User: The target is an S-protein homolog from Cucumis melo.

Target sequence: MGSSPTLALSLLIFFLCNIRTIQGSIFIQPVTTVVIVNQIEYGIPVTVHCKSKNDDLGVHVLPLGQGYSFKFRPNLVGTTLFFCSFTWTGQHQIYWFNIFDDKRDAGKCTTCRWIHS

Starting minibinder sequence: SRLVPLLILGIRRDDQGRESLKARRQIYEDNGDDDDDDHDHDHDHDHDHDFSLNDENLTLLGTYNYLLIYDPQTGTQTTIEQ

Predicted starting complex, target first:
């Protein structure tokens, strides 16, 4: 039975984050703007290609310090996924990153300041 | 208000010269007093750096660090949260 105050607070924060996510899906979801910024050293341009299940956002080449952004409203069922590939000259592999994943991002916060929304 | 995930890309090199893609993701809430337009079909706006991080309406909600490691033996990628 003896739970520490820190553990109890952590569980409460986790629970509140989950409640906010459920409440958000009941109402109009806020617009989400994704911004990708190239900070790779030595001025190497990065090629970014982002997609979702239904959309291909096209290929964008980002010089150092430049970015690419797009806007969307996450779907109400909580399954929105955008994923991007990243490549640059002189490397032989393609890196993939789920830039927005409803399952990962909607339930994961360090401050949980979205409870009102 | 609207949410603004920001992904900042960098390269990390370890002691043996191996490169990994580092990604820092920060999530902001933009409390600007704007109309919420339906942007579900607005996928091709290239408005990089139009978004100022010094905007007084932005509130940082969270920061996540990721290390993306490519395994050439399997040809797969692993994402490690830091």
């Amino acid at each position: 039975m003896g739970s520490s105050p820190t553990l109890a607070l952590s569980l409460l924060i986790f629970f509140l984050c989950n409640i906010r996510t459920i409440q958000g899906s009941i109402f109009i979801q806020p617009v989400t703007t994704v911004v990708i910024v190239n900070q790779i050293e030595y001025g190497i341009p990065v090629t970014v290609h982002c997609k979702s299940k239904n959309d291909d956002l096209g290929v964008h080449v980002l010089p150092l310090g430049q970015g690419y952004s797009f806007k969307f409203r996450p779907n109400l069922v909580g399954t929105t996924l955008f994923f991007c590939s990243f490549t640059w000259t002189g490397q032989h592999q393609i890196y993939w990153f789920n830039i927005f994943d409803d399952k990962r991002d909607a339930g994961k916060c360090t401050t949980c300041r979205w409870i009102h929304s | 208000s609207r949410l603004v995930p920001l992904l900042i890309l960098g390269i990390r090199r370890d002691d043996q010269g191996r490169e990994s893609l580092k990604a820092r993701r920060q999530i902001y809430e933009d409390n600007g007093d704007d109309d919420d337009d339906d942007h579900d079909h607005d996928h091709d706006h290239d408005h990089d750096h139009d978004f100022s991080l010094n905007d007084e309406n932005l509130t940082l909600l969270g920061t996540y660090n990721y290390l993306l490691i490519y395994d050439p033996q399997t040809g797969t990628q692993t994402t490690i949260e830091q």

Advisor: The structures and binding effects discussed here may be plausible, but all are computed predictions, not measurements.

User: What happens in the first trial, with the binder mutations S to A at position 20 and E to L at position 81?

Advisor: The pair is predicted to destabilize the complex greatly, leaving no reliable binding pose. In the starting design, S20 on the second strand only grazes the target's Y95, while E81 on the fourth forms a salt bridge with the target's K108. Leucine cannot pair with a charge, which may matter, but the two effects cannot be separated.

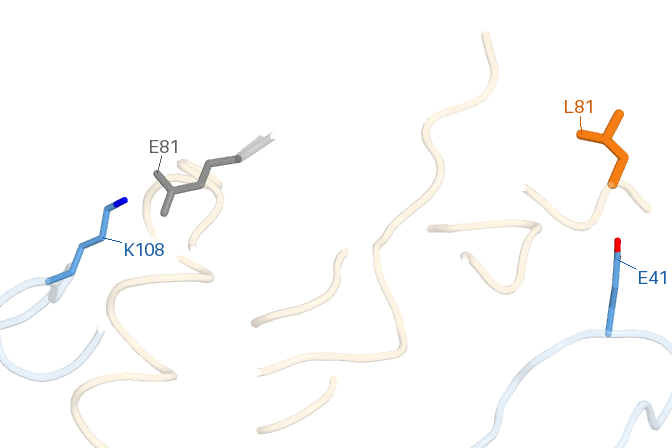
E to L at position 81, overlaid on the earlier pose near target E41 and K108, with the old side chain gray, the new one orange and target residues blue. Only one of the repeated predictions is pictured each time, with dashes for its possible hydrogen bonds; the description keeps to bonds found in a majority of the models.

User: And S to D at position 1 with L to I at position 9?

Advisor: A large destabilization is predicted, with no dependable pose. S1 only brushes the target's P30, but L9, on the first strand, rests against target I36 and F86 and makes backbone hydrogen bonds with V37, Q39 and I40. Isoleucine branches closer to the backbone and might fit poorly, though the new aspartate could also contribute.

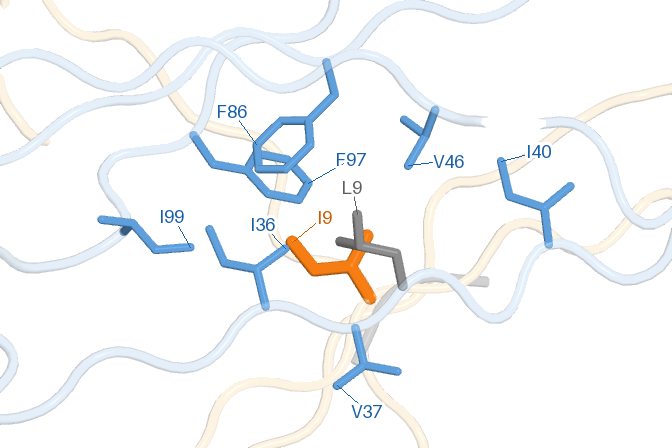
L to I at position 9, with target I36, V37, I40 and F86.

User: How about L to R at position 3 and Y to H at position 66?

Advisor: Together they are predicted to destabilize the complex severely, and the binder's placement becomes uncertain. L3 bonds backbone to backbone with the target's T33, which arginine could in principle also do. Y66, on the third strand, lies against the target's F97, and the smaller, more polar histidine may cover it less well.

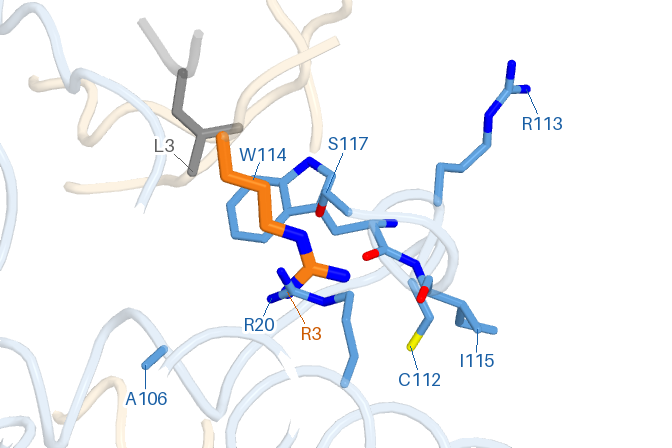
L to R at position 3, overlaid on the earlier pose near target C112, R113 and W114.

User: What about L to F at position 9 with T to I at position 59?

Advisor: This variant is predicted to destabilize the complex sharply and has no trustworthy pose. T59, on the third strand, has no lasting contact with the target. That makes the rigid ring replacing L9 beside target I36 and F86 the likelier cause, although it is not isolated here.

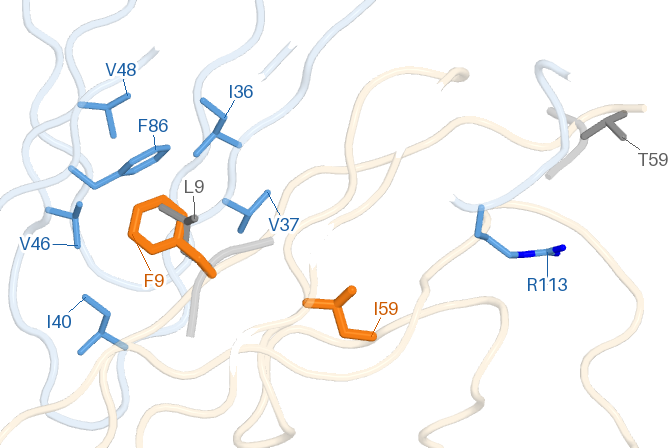
L to F at position 9 and T to I at position 59, with target I36, I40, F86 and R113.

User: What follows from D to Y at position 48 and Y to L at position 70?

Advisor: The prediction is a strongly destabilized complex, without a settled pose. D48, in the binder's long loop, touches the target's G67, and Y70, on the third strand, leans on target Q93 and Y95. Added bulk in the loop or the loss of an aromatic contact could be responsible.

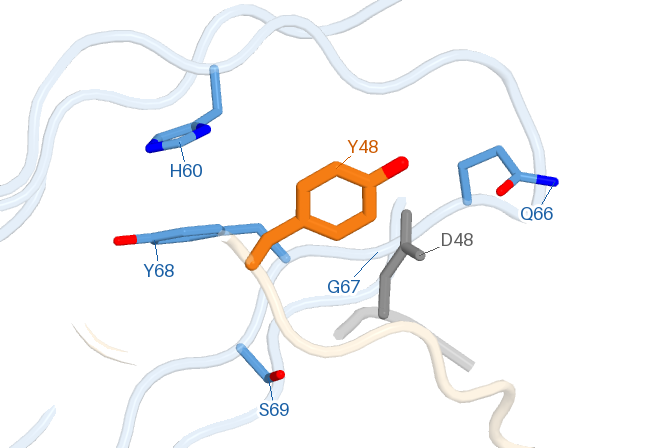
D to Y at position 48, overlaid on the earlier pose near target Q66, G67 and S69.

User: And G to V at position 10 with D to P at position 48?

Advisor: These mutations are predicted to destabilize the complex greatly, and no clear pose emerges. G10 skims target Q39 and I40, so valine might crowd the first strand's pairing. Proline stiffens the loop beside the target's G67. Both replacements of D48 come with another mutation, so its own importance stays open.

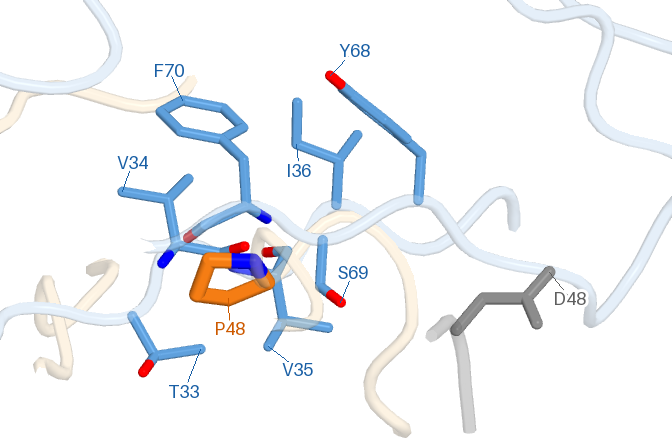
D to P at position 48, overlaid on the earlier pose near target Y68, S69 and F70.

User: What does L to W at position 9 do alone?

Advisor: It is predicted to destabilize the complex drastically, leaving the pose unresolved. Tryptophan is probably too large for the space by target I36 and F86. Taken with the isoleucine and phenylalanine variants, this suggests the site needs leucine's particular shape as well as a hydrophobic side chain.

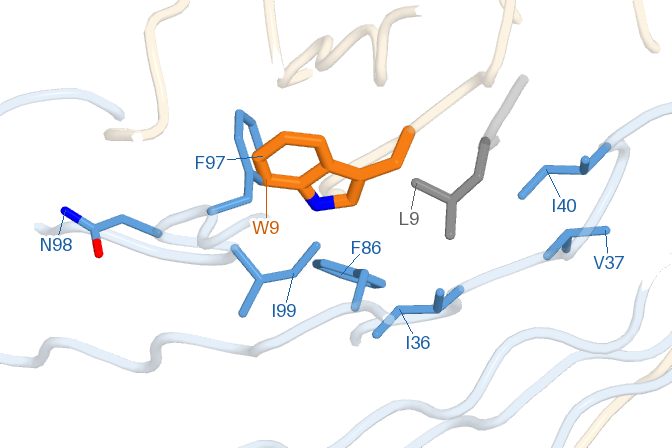
L to W at position 9, overlaid on the earlier pose near target I36, I40 and F86.

User: How does R to V at position 13 fare?

Advisor: A large destabilization is predicted, with no reliable placement of the binder. R13, on the first strand, has only a glancing contact with the target's Y42, which hardly explains an effect this size.

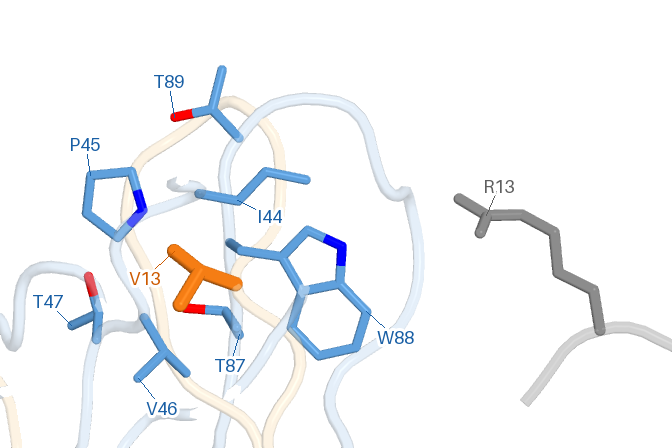
R to V at position 13, overlaid on the earlier pose near target I44, P45 and W88.

User: And T to F at position 63?

Advisor: The complex is predicted to be heavily destabilized and lacks a dependable pose. T63, on the third strand, makes no consistent target contact, so the contacts offer no explanation. A bulky ring might disturb the binder's own fold.

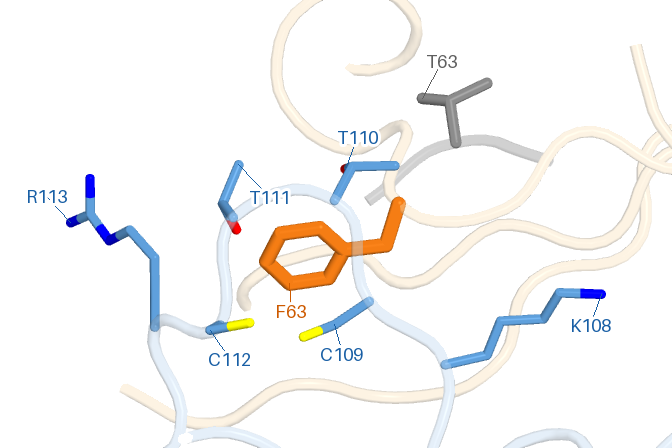
T to F at position 63, overlaid on the earlier pose near target K108, C109 and C112.

User: What about H to D at position 49?

Advisor: This mutation is predicted to stabilize the complex, and the variant replaces the starting design as the current lead. H49, in the long loop, has no persistent target contact, while D49 lightly touches the target's S69. Elsewhere, the binder's Y64 gains a hydrogen bond to target K108. The benefit may be indirect, perhaps through how the loop settles.

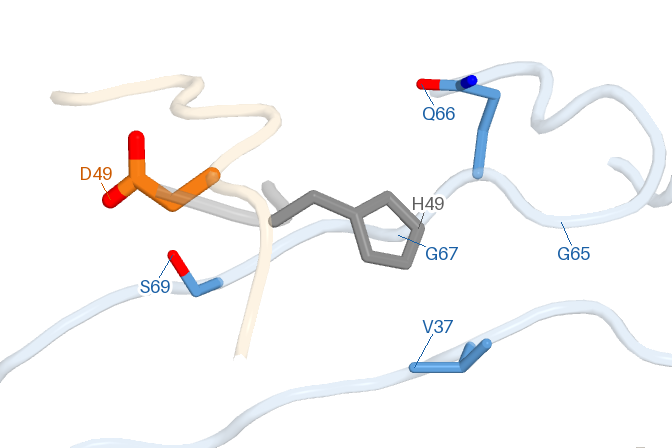
H to D at position 49, with target Q66, G67 and S69.

User: What does V to F at position 4 do to that lead?

Advisor: It is predicted to destabilize the complex greatly. V4, on the first strand, sits against the target's T33. Phenylalanine keeps that contact and reaches target V35, and the binder's E29 now meets target C112. These additions do not explain the result, and they show that more contact need not mean better predicted binding.

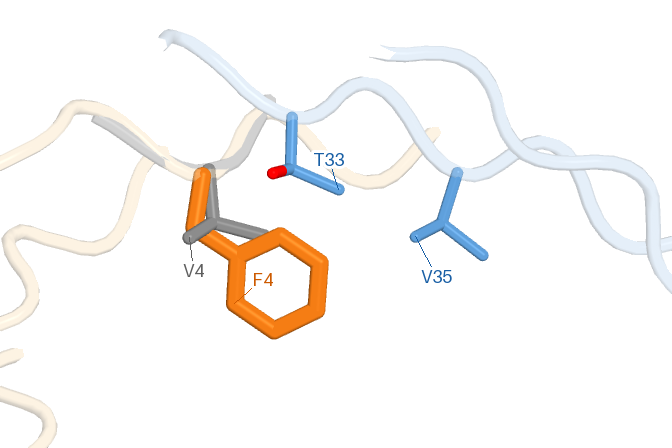
V to F at position 4, with target T33 and V35.

User: And Y to V at position 66?

Advisor: Strong destabilization is predicted, and the binder has no convincing pose. Valine is probably too short to replace tyrosine against the target's F97. This single mutation and the earlier histidine variant are both consistent with a need for a large aromatic side chain here.

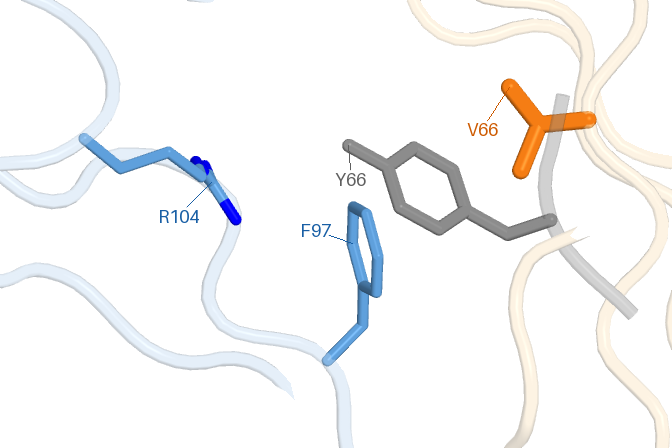
Y to V at position 66, with target F97 and R104.

User: How about L to A at position 21?

Advisor: Alanine here is predicted to destabilize the complex severely, leaving no well-defined pose. L21 reaches from the second strand into a cluster of target aromatics, F86, W88 and Y95. A lone methyl group would likely leave that hydrophobic space unfilled.

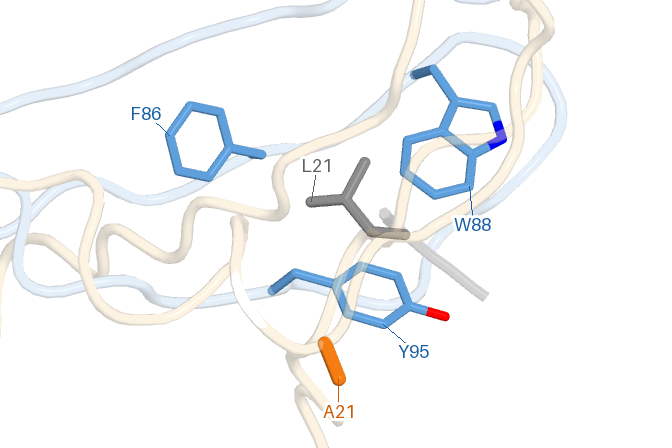
L to A at position 21, overlaid on the earlier pose near target F86, W88 and Y95.

User: What comes of P to V at position 5 with D to Q at position 37?

Advisor: The pair is predicted to stabilize the complex and joins D49 in the current lead. P5 contacts target T32 and V34 and bonds with the backbone of V35. V5 keeps the V34 and V35 interactions, reaches target I99 and adds a backbone hydrogen bond with T33, while the binder's L3 takes up the T32 contact. In the loop, Q37 gives up the contact D37 has with target V31.

Unlike proline, valine has a backbone NH to donate and suits a strand. Better strand pairing is a reasonable inference, but neither mutation is tested alone.

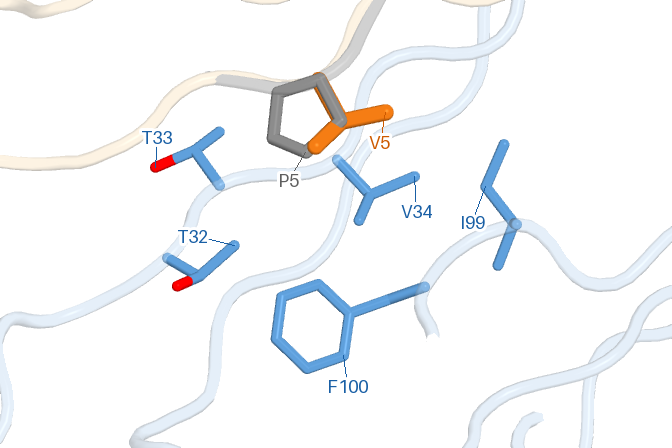
P to V at position 5, with target T33, V34 and I99.

User: And D to H at position 49 with Q to L at position 77?

Advisor: They are predicted to destabilize the complex greatly, with no credible pose. Histidine undoes the earlier favorable mutation, replacing an aspartate that now grazes target Q66 and G67. Q77, on the fourth strand, lies against target Y95 and W96 and hydrogen bonds to the backbone of W96, which a leucine side chain cannot do. Both changes may contribute.

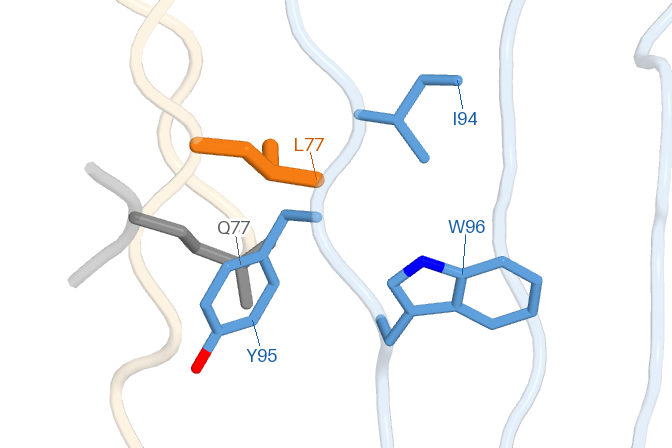
Q to L at position 77, with target I94, Y95 and W96.

User: What about E to W at position 29?

Advisor: Predicted stability is essentially unchanged, so the current lead stays. E29, on the second strand, touches target C109 and C112. Tryptophan finds no steady contact and the binder shifts position, suggesting that these contacts are dispensable.

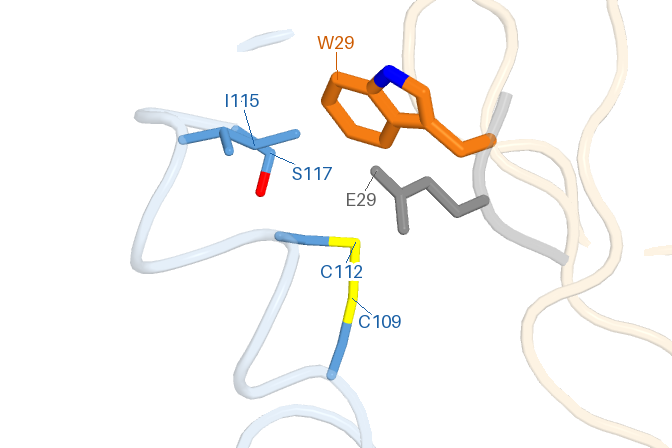
E to W at position 29, with target C109 and C112.

User: And R to K at position 2?

Advisor: This is predicted neither to stabilize nor to destabilize the complex appreciably, and it is not kept. R2, early in the first strand, brushes target P30, V31 and C112, and lysine brushes only V31. The charge is preserved and the lost contacts are faint, which probably explains the tolerance.

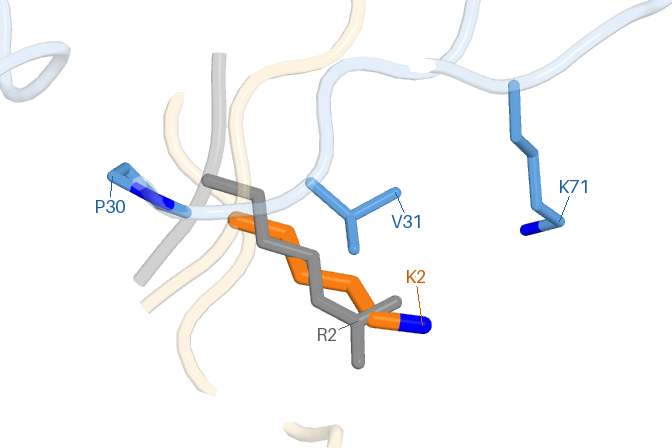
R to K at position 2, with target P30, V31 and K71.

User: How do V to I at position 5 and L to V at position 6 fare?

Advisor: The complex is predicted to be about as stable as before, and the current lead stands. I5 keeps the backbone bonds with target T33 and V35 but contacts F100 instead of V34 and I99. V6 has a lighter touch on target V35 than L6. The binder's S1 gains a hydrogen bond to the backbone of target T111, and its V4 meets target T33. Small gains and losses may cancel.

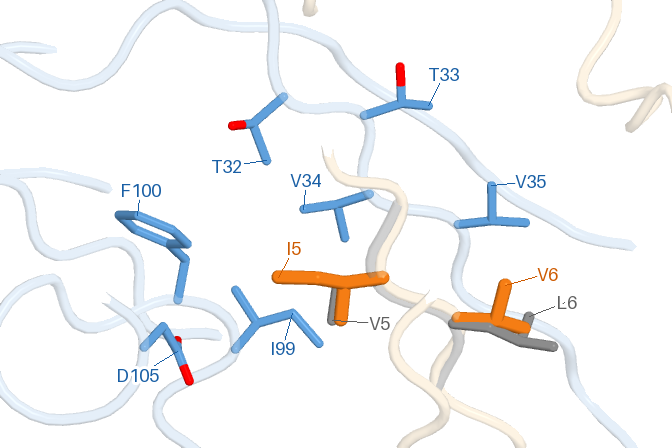
V to I at position 5 and L to V at position 6, with target V34, V35, I99 and F100.

User: What about R to A at position 25 with Y to H at position 64?

Advisor: Little change in stability is predicted, and neither mutation is carried forward. R25, on the second strand, contacts target F97 and forms a salt bridge with D105, but also lies near the target's like-charged R104. Y64 by now only grazes target K108. Neither replacement holds a target contact, so losing attraction and repulsion together may even out.

The binder also shifts. Its R2 makes backbone bonds with target V31 and T33 and contacts T32, while its L3 and V5 lose their bonds to T33 and L3 leaves T32. This rearrangement may also compensate.

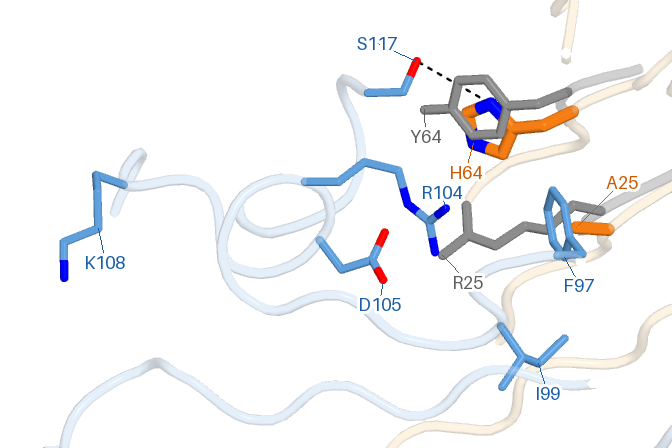
R to A at position 25 and Y to H at position 64, with target F97, R104, D105 and K108.

User: Which design is best overall?

Advisor: It is the one carrying H to D at position 49, P to V at position 5 and D to Q at position 37. It is predicted to form a much more stable complex than the starting design, and its interface is modelled with confidence.

Final sequence: SRLVVLLILGIRRDDQGRESLKARRQIYEDNGDDDDQDHDHDHDHDHDDDFSLNDENLTLLGTYNYLLIYDPQTGTQTTIEQ

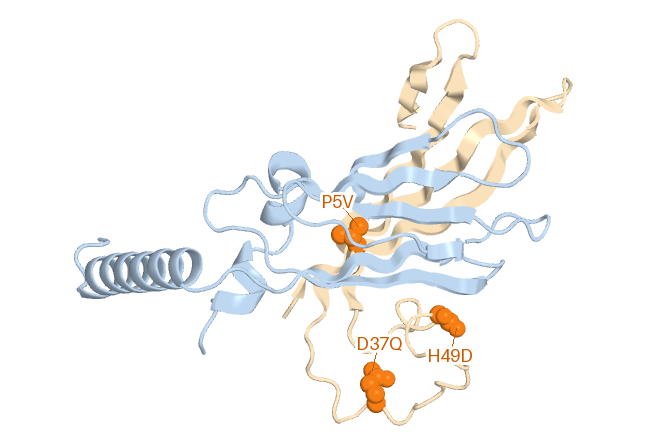
The whole final complex, with the target pale blue, the binder pale orange and the side chains that differ from the start as orange spheres.

User: What does this target want from a binder?

Advisor: The predictions favor a strand that pairs with the target's backbone from V31 to I40, through binder positions 3, 5, 7 and 9. Valine or isoleucine appears to suit position 5, and leucine position 9. Hydrophobic L7, I11 and L21 join L9 in covering target I36, F86, W88, Y95, F97 and I99, while the binder's Y66, L68 and Y70 extend that cover over F97 and Y95. Of these, positions 9, 21 and 66 have support from single mutations.

At the margins, the predictions favor aspartate over histidine at binder position 49, arginine at 13 to meet target Y42 and, less certainly, glutamine at 77 to bond with target W96. Binder positions 2, 25, 29 and 64 appear more forgiving. The changes to avoid are bulky aromatics at positions 4, 9 and 63, and smaller side chains at 21 and 66.